# Fitting a minibinder to a DUF892 family protein

The surface that concerned us was a largely helical face of a DUF892 family protein from Thermoleophilia. Alanines, valines, leucines and a few aromatic rings made much of it greasy, with charged side chains scattered among them. Across it lay a minibinder of 64 residues, folded into three helices.

The target had this sequence: MARRPIDSYLNDHLAGATLGCDLAEHIRSMNEGTPLGEVMASVAAEIEKDRDTLRQLMQRLEISENRVKRAGGWVAEKVSRVKFSGLSSGEPELGTFMALEGLSLGIEGKADLWRALAQVTDEFAPVAALDLDELIARAESQRSVVERERMACARRALADS

The binder began as this: SLAEAYREARREYDELAREIEESGVKDDAEADYFKGRAEDIVERFPNIDPIIIAVLKTIVELLS

Predicted structure:
């Protein structure tokens, strides 16, 4: 049986959402007891909620979900692309700044997912059942919060002193 | 030192990524193997870099 293009697309975004959850949670744990840690706890909870929405959509679309199918293509393809050299040993401010940038870009990718799905509501009843305008607004709000935090630490991360 | 721990963690991450890219994850045995590799790195280097740790934890979750 041939796979639908939407199956591959949603699996890729589910893995990306999982990375977003883990990234937000790790930033939270590294900054426990600080305002940034509190903001990341809230952002992580919102991202987890949206990942659950995506999972439920995939279940209603009857997309197959075993760990080999779920992970195999994403892990093989995306892990090899995470060969960035930008993570600083011994520079925790730069590390936090880069992690916030990765999270910001990941949330924009989530908004792109919802915008793309809005174009196919007539093809898929489970997609039509989503409040896509609300999901887009949630992603925009989440990114705005992350960008504010990223800008707040940018000088500490990038300035030579 | 933190710098030495980061370099070691990065080396192990790069090796894991290379192995996954070359072999793929084709069955449950390979999934268990790569999951265990990722878990071991996280256990030994839990506070190195947010992005490396997040990717490794994601690998564990996807292969669970």
């Amino acid at each position: 049986m041939a796979r639908r293009p939407i199956d591959s697309y949603l699996n890729d975004h589910l893995a990306g959402a999982t990375l977003g959850c883990d990234l937000a949670e790790h930033i939270r744990s590294m900054n426990e007891g600080t305002p940034l840690g509190e903001v990341m706890a809230s952002v992580a909870a919102e991202i987890e909620k949206d990942r659950d929405t995506l999972r439920q959509l995939m279940q209603r679309l009857e997309i197959s979900e075993n760990r080999v199918k779920r992970a195999g293509g994403w892990v093989a393809e995306k892990v090899s692309r995470v060969k960035f050299s930008g993570l600083s040993s011994g520079e925790p401010e730069l590390g936090t700044f880069m992690a916030l940038e990765g999270l910001s870009l990941g949330i924009e990718g989530k908004a792109d997912l919802w915008r793309a799905l809005a174009q196919v509501t007539d093809e898929f009843a489970p997609v039509a059942a989503l409040d896509l305008d609300e999901l887009i607004a949630r992603a925009e709000s989440q990114r705005s919060v992350v960008e504010r935090e990223r800008m707040a630490c940018a000088r500490r991360a990038l300035a030579d002193s | 030192s933190l710098a030495e721990a980061y370099r070691e963690a990065r080396r192990e991450y790069d090796e894991l990524a290379r192995e996954i890219e070359e072999s793929g994850v084709k069955d449950d045995a390979e999934a268990d193997y790569f999951k265990g590799r990722a878990e071991d790195i996280v256990e030994r280097f839990p506070n190195i870099d947010p992005i490396i740790i997040a990717v490794l934890k994601t690998i564990v979750e996807l292969l669970s």

Every structure and binding effect here was predicted by computation, and none was measured in an experiment.

In the starting model, the binder's third helix laid A54, T58 and L62 along a patch that included target L19, D22 and W74. Its first helix ran past target V75, V79 and F84, while its second offered D28 and D32 to target R67. Each variant was built on the best design up to that point, which I'll call the working design, and was compared with it. Mutations were always in the binder.

## 1. R10G and R37K

The first variant combined R10G in the first helix with R37K in the second, and predicted affinity rose. Binder R10 had rested against target F84 and hydrogen-bonded to its backbone, whereas glycine hardly reached it. Binder D14 now bonded to that backbone, and binder Y6 moved from target L87 onto F84.

Removing the long arginine may have let its neighbours settle around F84. Position 37 made no lasting contact in either form, but the two mutations came together, so neither could claim the credit. Both were carried forward.

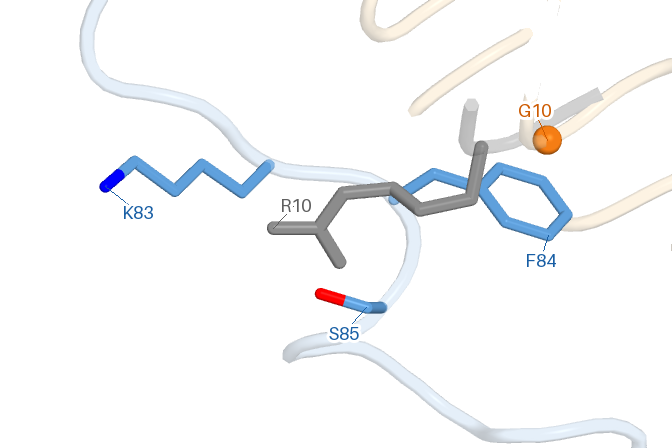
R10G is shown near target K83, F84 and S85, with the old side chain in gray, the new residue in orange and the target's residues in blue. In every panel, a dashed line is a polar contact in that particular model; the discussion ignores those that don't recur across predictions.

## 2. A3K

With A3K, near the start of the first helix, the modelled interaction got stronger. Neither alanine nor lysine held a consistent contact with the target. Farther along, binder A17 and I20 gained contact with target V79, and binder V55 with target K78, while a few other contacts slipped away. The gain had no direct explanation at the mutated site, but K3 joined the working design.

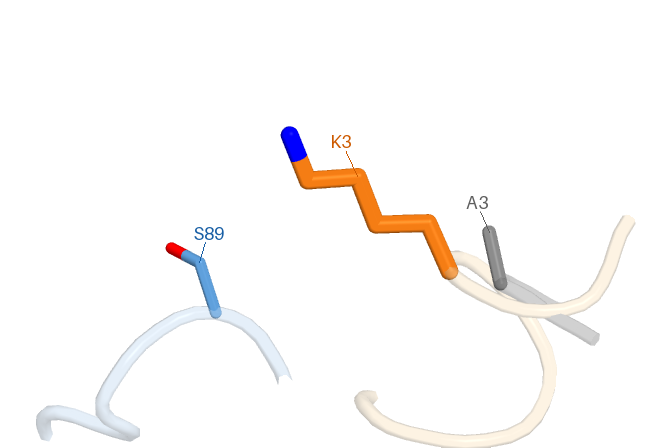
A3K is shown with target S89.

## 3. Y13F

Next came Y13F, in the middle of the first helix, and predicted affinity fell sharply. The tyrosine had leaned on target V82 and hydrogen-bonded to its backbone. Phenylalanine, which has the ring without the hydroxyl, lost that bond and lay against target V79 and F84 instead. Binder A17 and I20 also lost their hold on V79.

My reading is that the hydroxyl fixed the ring in place and helped to align the helix. The tyrosine stayed.

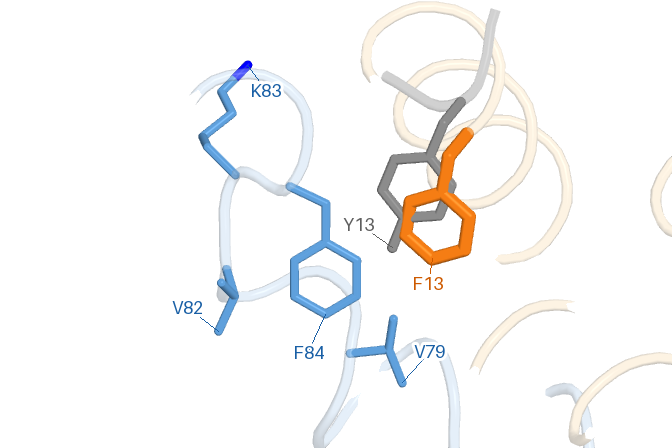
Y13F is shown among target V79, V82, K83 and F84.

## 4. D32G and A54M

The pair D32G, in the second helix, and A54M, in the third, was predicted to be very harmful. Binder D32 had formed a salt bridge with target R67, and binder A54 had nestled against target D22 and L23. The variant could not be placed reliably on the target, so there were no new contacts to interpret.

Glycine removed a charge and may have loosened its helix, while methionine may have been too long for the alanine's space. Either could have been responsible, and both were dropped.

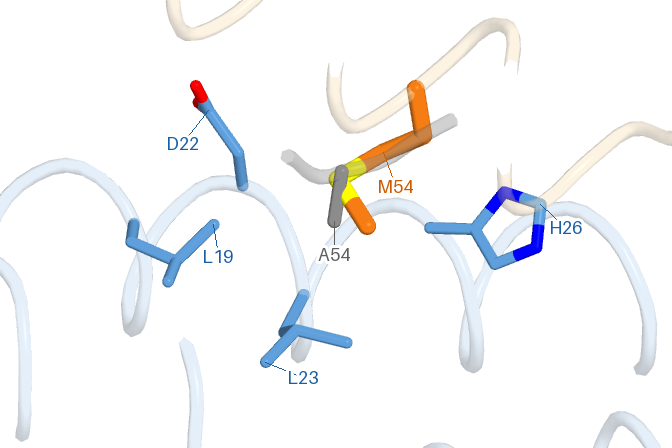
A54M is shown with target L19, D22, L23 and H26.

## 5. V55Y

The modelled interaction got weaker with V55Y, in the third helix. Valine had touched target K78, while the larger tyrosine reached target L19, V82 and F84. Meanwhile, binder Y13 switched its hydrogen bond from the backbone of target V82 to that of V79, and binder Y6 lost target F84.

The new ring seems to have made its contacts at the first helix's expense, a reminder that reaching more of the target need not improve the fit. Valine was retained.

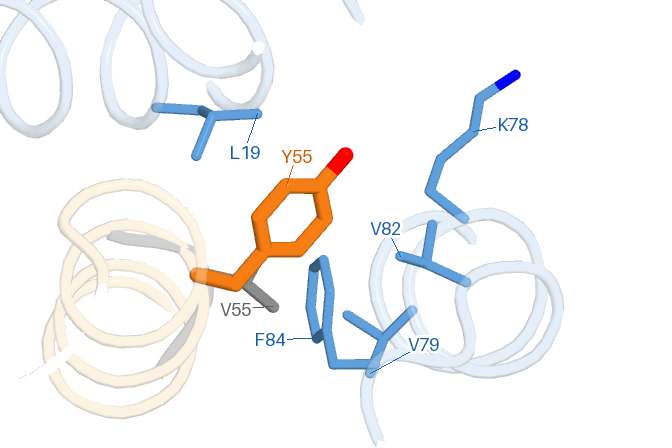
V55Y is shown with target L19, K78, V79, V82 and F84.

## 6. A9G and V25I

When A9G in the first helix accompanied V25I in the following loop, predicted affinity rose. Position 9 had no regular partner on the target before or after. Binder V25 had only grazed target V68, G72 and V75, but isoleucine, larger by one carbon, settled against V75. Elsewhere, binder D14 and A17 gained contact with target K83, and D14 added a hydrogen bond to target S85.

Better hydrophobic contact at the loop plausibly helped seat the first helix, although the glycine's contribution was not separated out. Both mutations entered the working design.

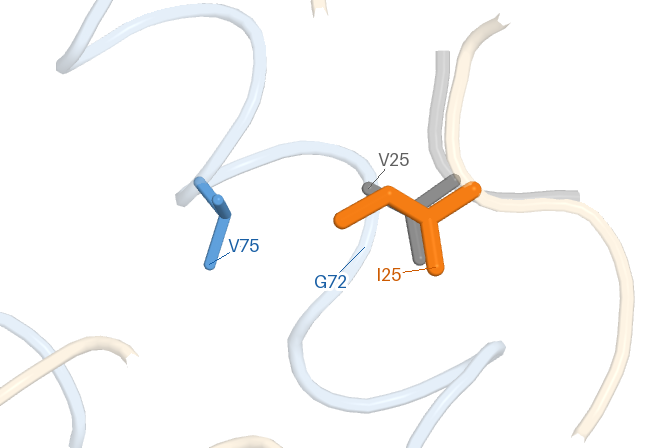
V25I is shown beside target G72 and V75.

## 7. Y13F

On this updated design, Y13F was predicted to be harmful. Phenylalanine kept the tyrosine's contacts with target V79 and V82, but it could not bond to the V82 backbone. Binder D14 also lost its bond to the backbone of target S85.

The penalty was smaller than before. Because the ring kept its partners, however, this comparison pointed more directly to the hydroxyl. The mutation was set aside.

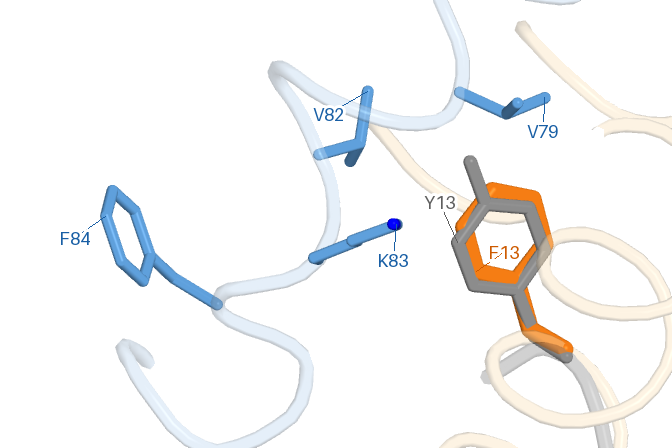
Y13F is shown against target V79, V82, K83 and F84.

## 8. R11K and D40S

Together, R11K in the first helix and D40S in the second left predicted affinity about where it was. Lysine preserved the positive charge and, like arginine, merely brushed target F84. Position 40 did not engage the target in either form. Binder P50 lost contact with target A99 at no evident cost, and the working design stayed as it was.

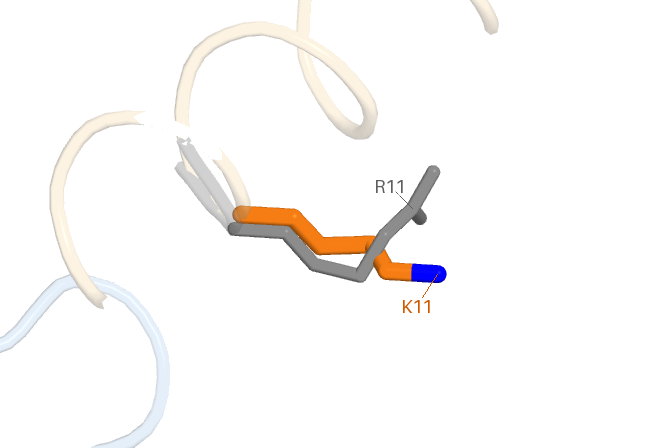
R11K is shown, with no target residue near enough to be drawn.

## 9. R11K and Y13F

Pairing R11K with Y13F made the modelled interaction weaker. Binder K11 had no steady partner, and F13 again lay against target V79 and V82 without the backbone bond. Along the same helix, Y6 lost target F84, and D14 lost a hydrogen bond to target S85.

Since R11K had been tolerated in the previous variant and Y13F had been costly alone, the missing hydroxyl was the likelier cause. Neither mutation was kept.

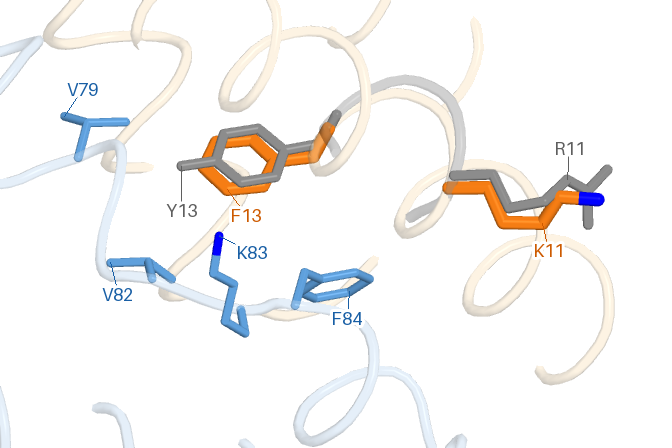
Y13F and R11K are shown with target V79, V82, K83 and F84.

## 10. Y13F and V60T

Predicted affinity fell when Y13F was combined with V60T in the third helix. Position 60 made no sustained target contact as valine or threonine. F13 kept its hydrophobic partners and lacked the bond to target V82, while binder D14 lost its hydrogen bonds to target S85.

A salt bridge appeared between binder K3 and target E91, but it evidently did not make up the difference. The result fitted the other Y13F variants, though a cost from V60T could not be excluded. The pair was discarded.

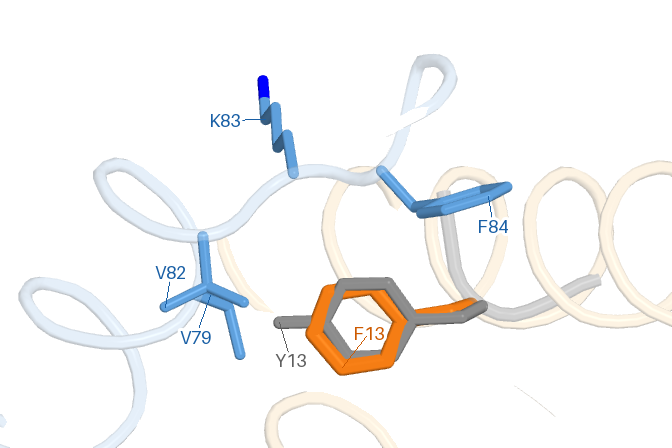
Y13F is shown next to target V79, V82, K83 and F84.

## 11. T58N

With T58N, in the middle of the third helix, the modelled interaction got much weaker. Threonine had done two jobs, fitting against target T18, L19 and W74 while hydrogen-bonding to target D22. Asparagine still met L19 and W74 and found the backbone of target A15, but it gave up T18 and the bonds to D22.

This site seemed to suit threonine's compact pairing of a methyl group and a hydroxyl, which a longer amide could not reproduce. T58 remained.

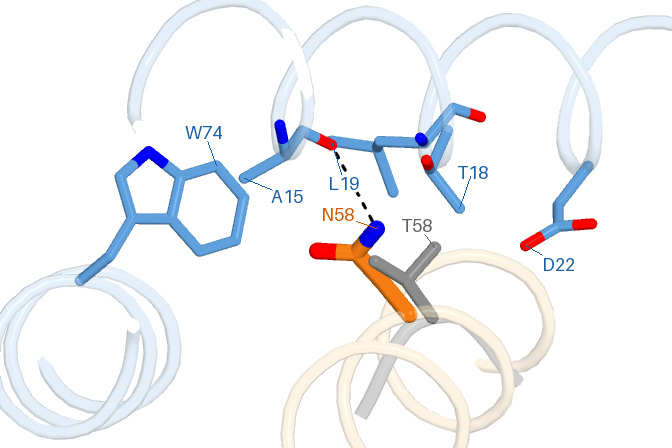
T58N is shown among target A15, T18, L19, D22 and W74.

## 12. D40S

Tried alone, D40S was predicted to be harmless, with no real gain. Neither side chain at this second-helix position engaged the target, and the other contacts held. The negative charge there appeared to matter little to the interface. The working design kept its aspartate.

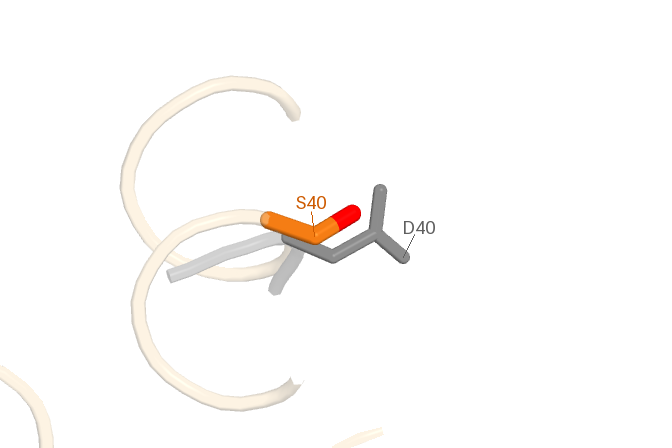
D40S is shown, with no target residue within drawing range.

## 13. E21W and E61Q

This variant carried E21W in the first helix and E61Q in the third, and predicted affinity fell steeply. Binder E21 had touched target S80 and formed a salt bridge with target K83. Tryptophan met target A76 and S80 but gave up the bridge, and binder A17 lost K83 too.

Binder E61 had sat near the like charge of target D22, and glutamine turned that encounter into a hydrogen bond while staying against target T18. That looked chemically favorable, so I suspected the tryptophan, but neither mutation was tested alone. Both were left behind.

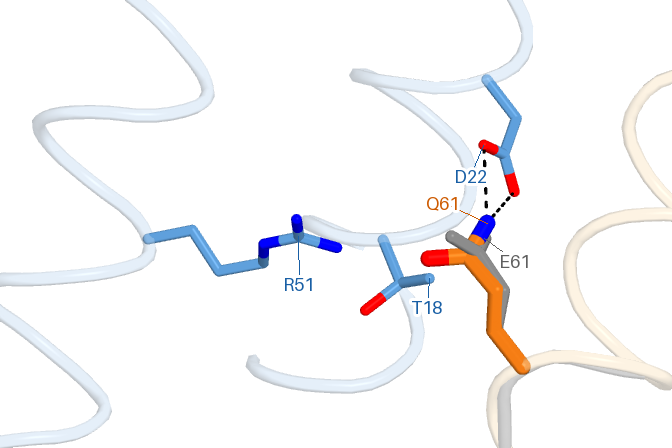
E61Q is shown with target T18, D22 and R51.

## 14. K26W and I52W

Introducing K26W in the loop after the first helix and I52W in the third helix was predicted to be severely harmful. Binder K26 had only skimmed target V68, while binder I52 had rested on target L87. With both tryptophans present, no trustworthy arrangement of the complex emerged.

A bulky ring at position 52 may have crowded the interface, but there were no reliable contacts to test that idea. Neither change went forward.

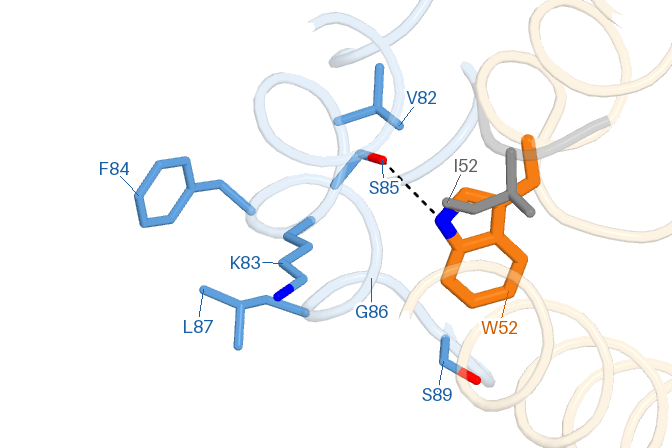
I52W is shown beside the target stretch from V82 to L87, along with S89.

## 15. Y6G and A17W

Two first-helix mutations, Y6G and A17W, made the modelled interaction far weaker. Binder Y6 had lain against target F84 and G90, whereas glycine made only glancing contact with target S89. Binder A17 had fitted against target V79 and K83, and tryptophan spread onto V75 and S80 as well.

Its neighbours fared less well: binder D14 lost target K83 and the backbone bond to S85, and binder I20 lost target A76. The pair may have removed useful bulk at one site and wedged the helix outward at another. It was not adopted.

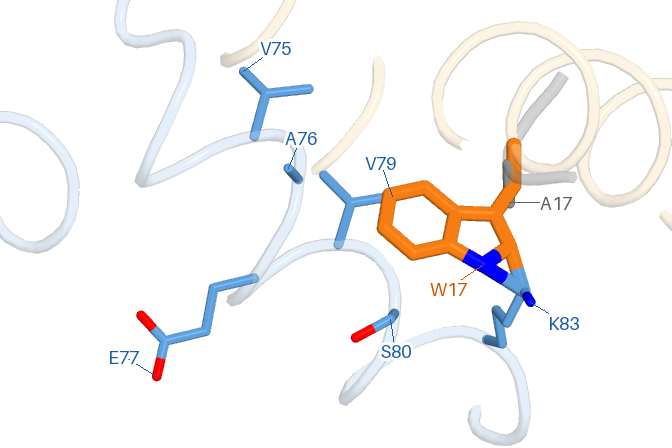
A17W is shown with target V75, A76, E77, V79, S80 and K83.

## 16. I25R

With the loop mutation I25R, predicted affinity fell a long way. Isoleucine had rested against target V75, but arginine found no stable partner. Well along the first helix, binder D14 also lost its contacts with target K83 and F84.

A long, charged side chain was probably a poor match for this hydrophobic spot, and the distant losses suggested that the loop helped position the helix. Isoleucine stayed.

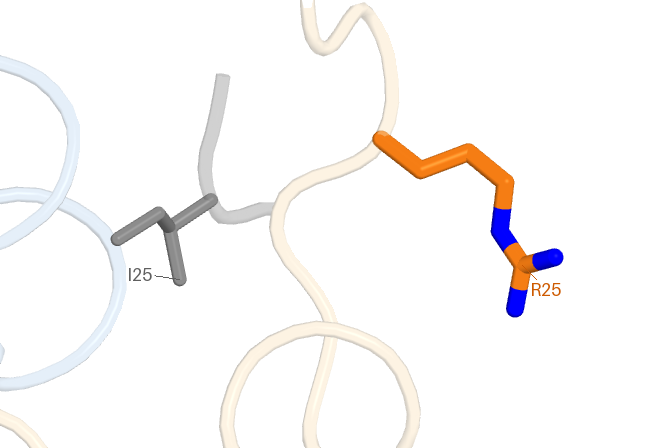
I25R is shown with the old binder laid onto the new pose and no target residue close enough to be drawn.

## What the predictions favored

The best design overall was variant 6, which carried A3K, A9G, R10G, V25I and R37K. Its predicted affinity was far above that of the starting design, and its interface was modelled with confidence.

Its sequence was: SLKEAYREGGREYDELAREIEESGIKDDAEADYFKGKAEDIVERFPNIDPIIIAVLKTIVELLS

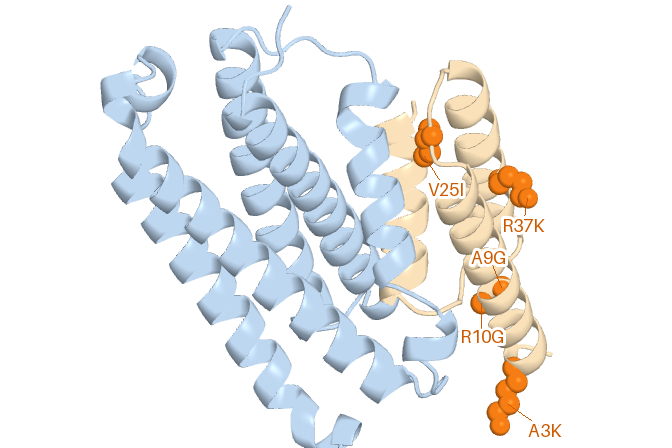
The whole final complex is shown with the target in pale blue, the binder in pale orange and the side chains that differ from the start as orange spheres.

So what did this target want? Along the binder's first helix, the predictions favored tyrosine at position 13, with its ring against target V79 and V82 and its hydroxyl available to the V82 backbone. In the following loop they favored a branched hydrophobic residue, I25, against target V75. On the third helix they favored compact side chains: valine at 55, and threonine at 58 to serve both target D22 and the greasy surface beside it.

Other preferences were less certain, because they rested on paired mutations or on contacts alone. The favored binder placed an aromatic Y6 on target F84, a hydrogen-bonding D14 by target F84 and S85, and small alanines at 17 and 54. Its acidic E21 met target K83, and its D28 and D32 met target R67. Its I20, I51, I59 and L62 supplied further hydrophobic cover.

The predictions argued against removing the hydroxyl at binder position 13, or placing arginine at 25, tyrosine at 55 or asparagine at 58. More tentatively, they discouraged giving up the salt bridges or forcing large side chains into positions 17, 52 and 54.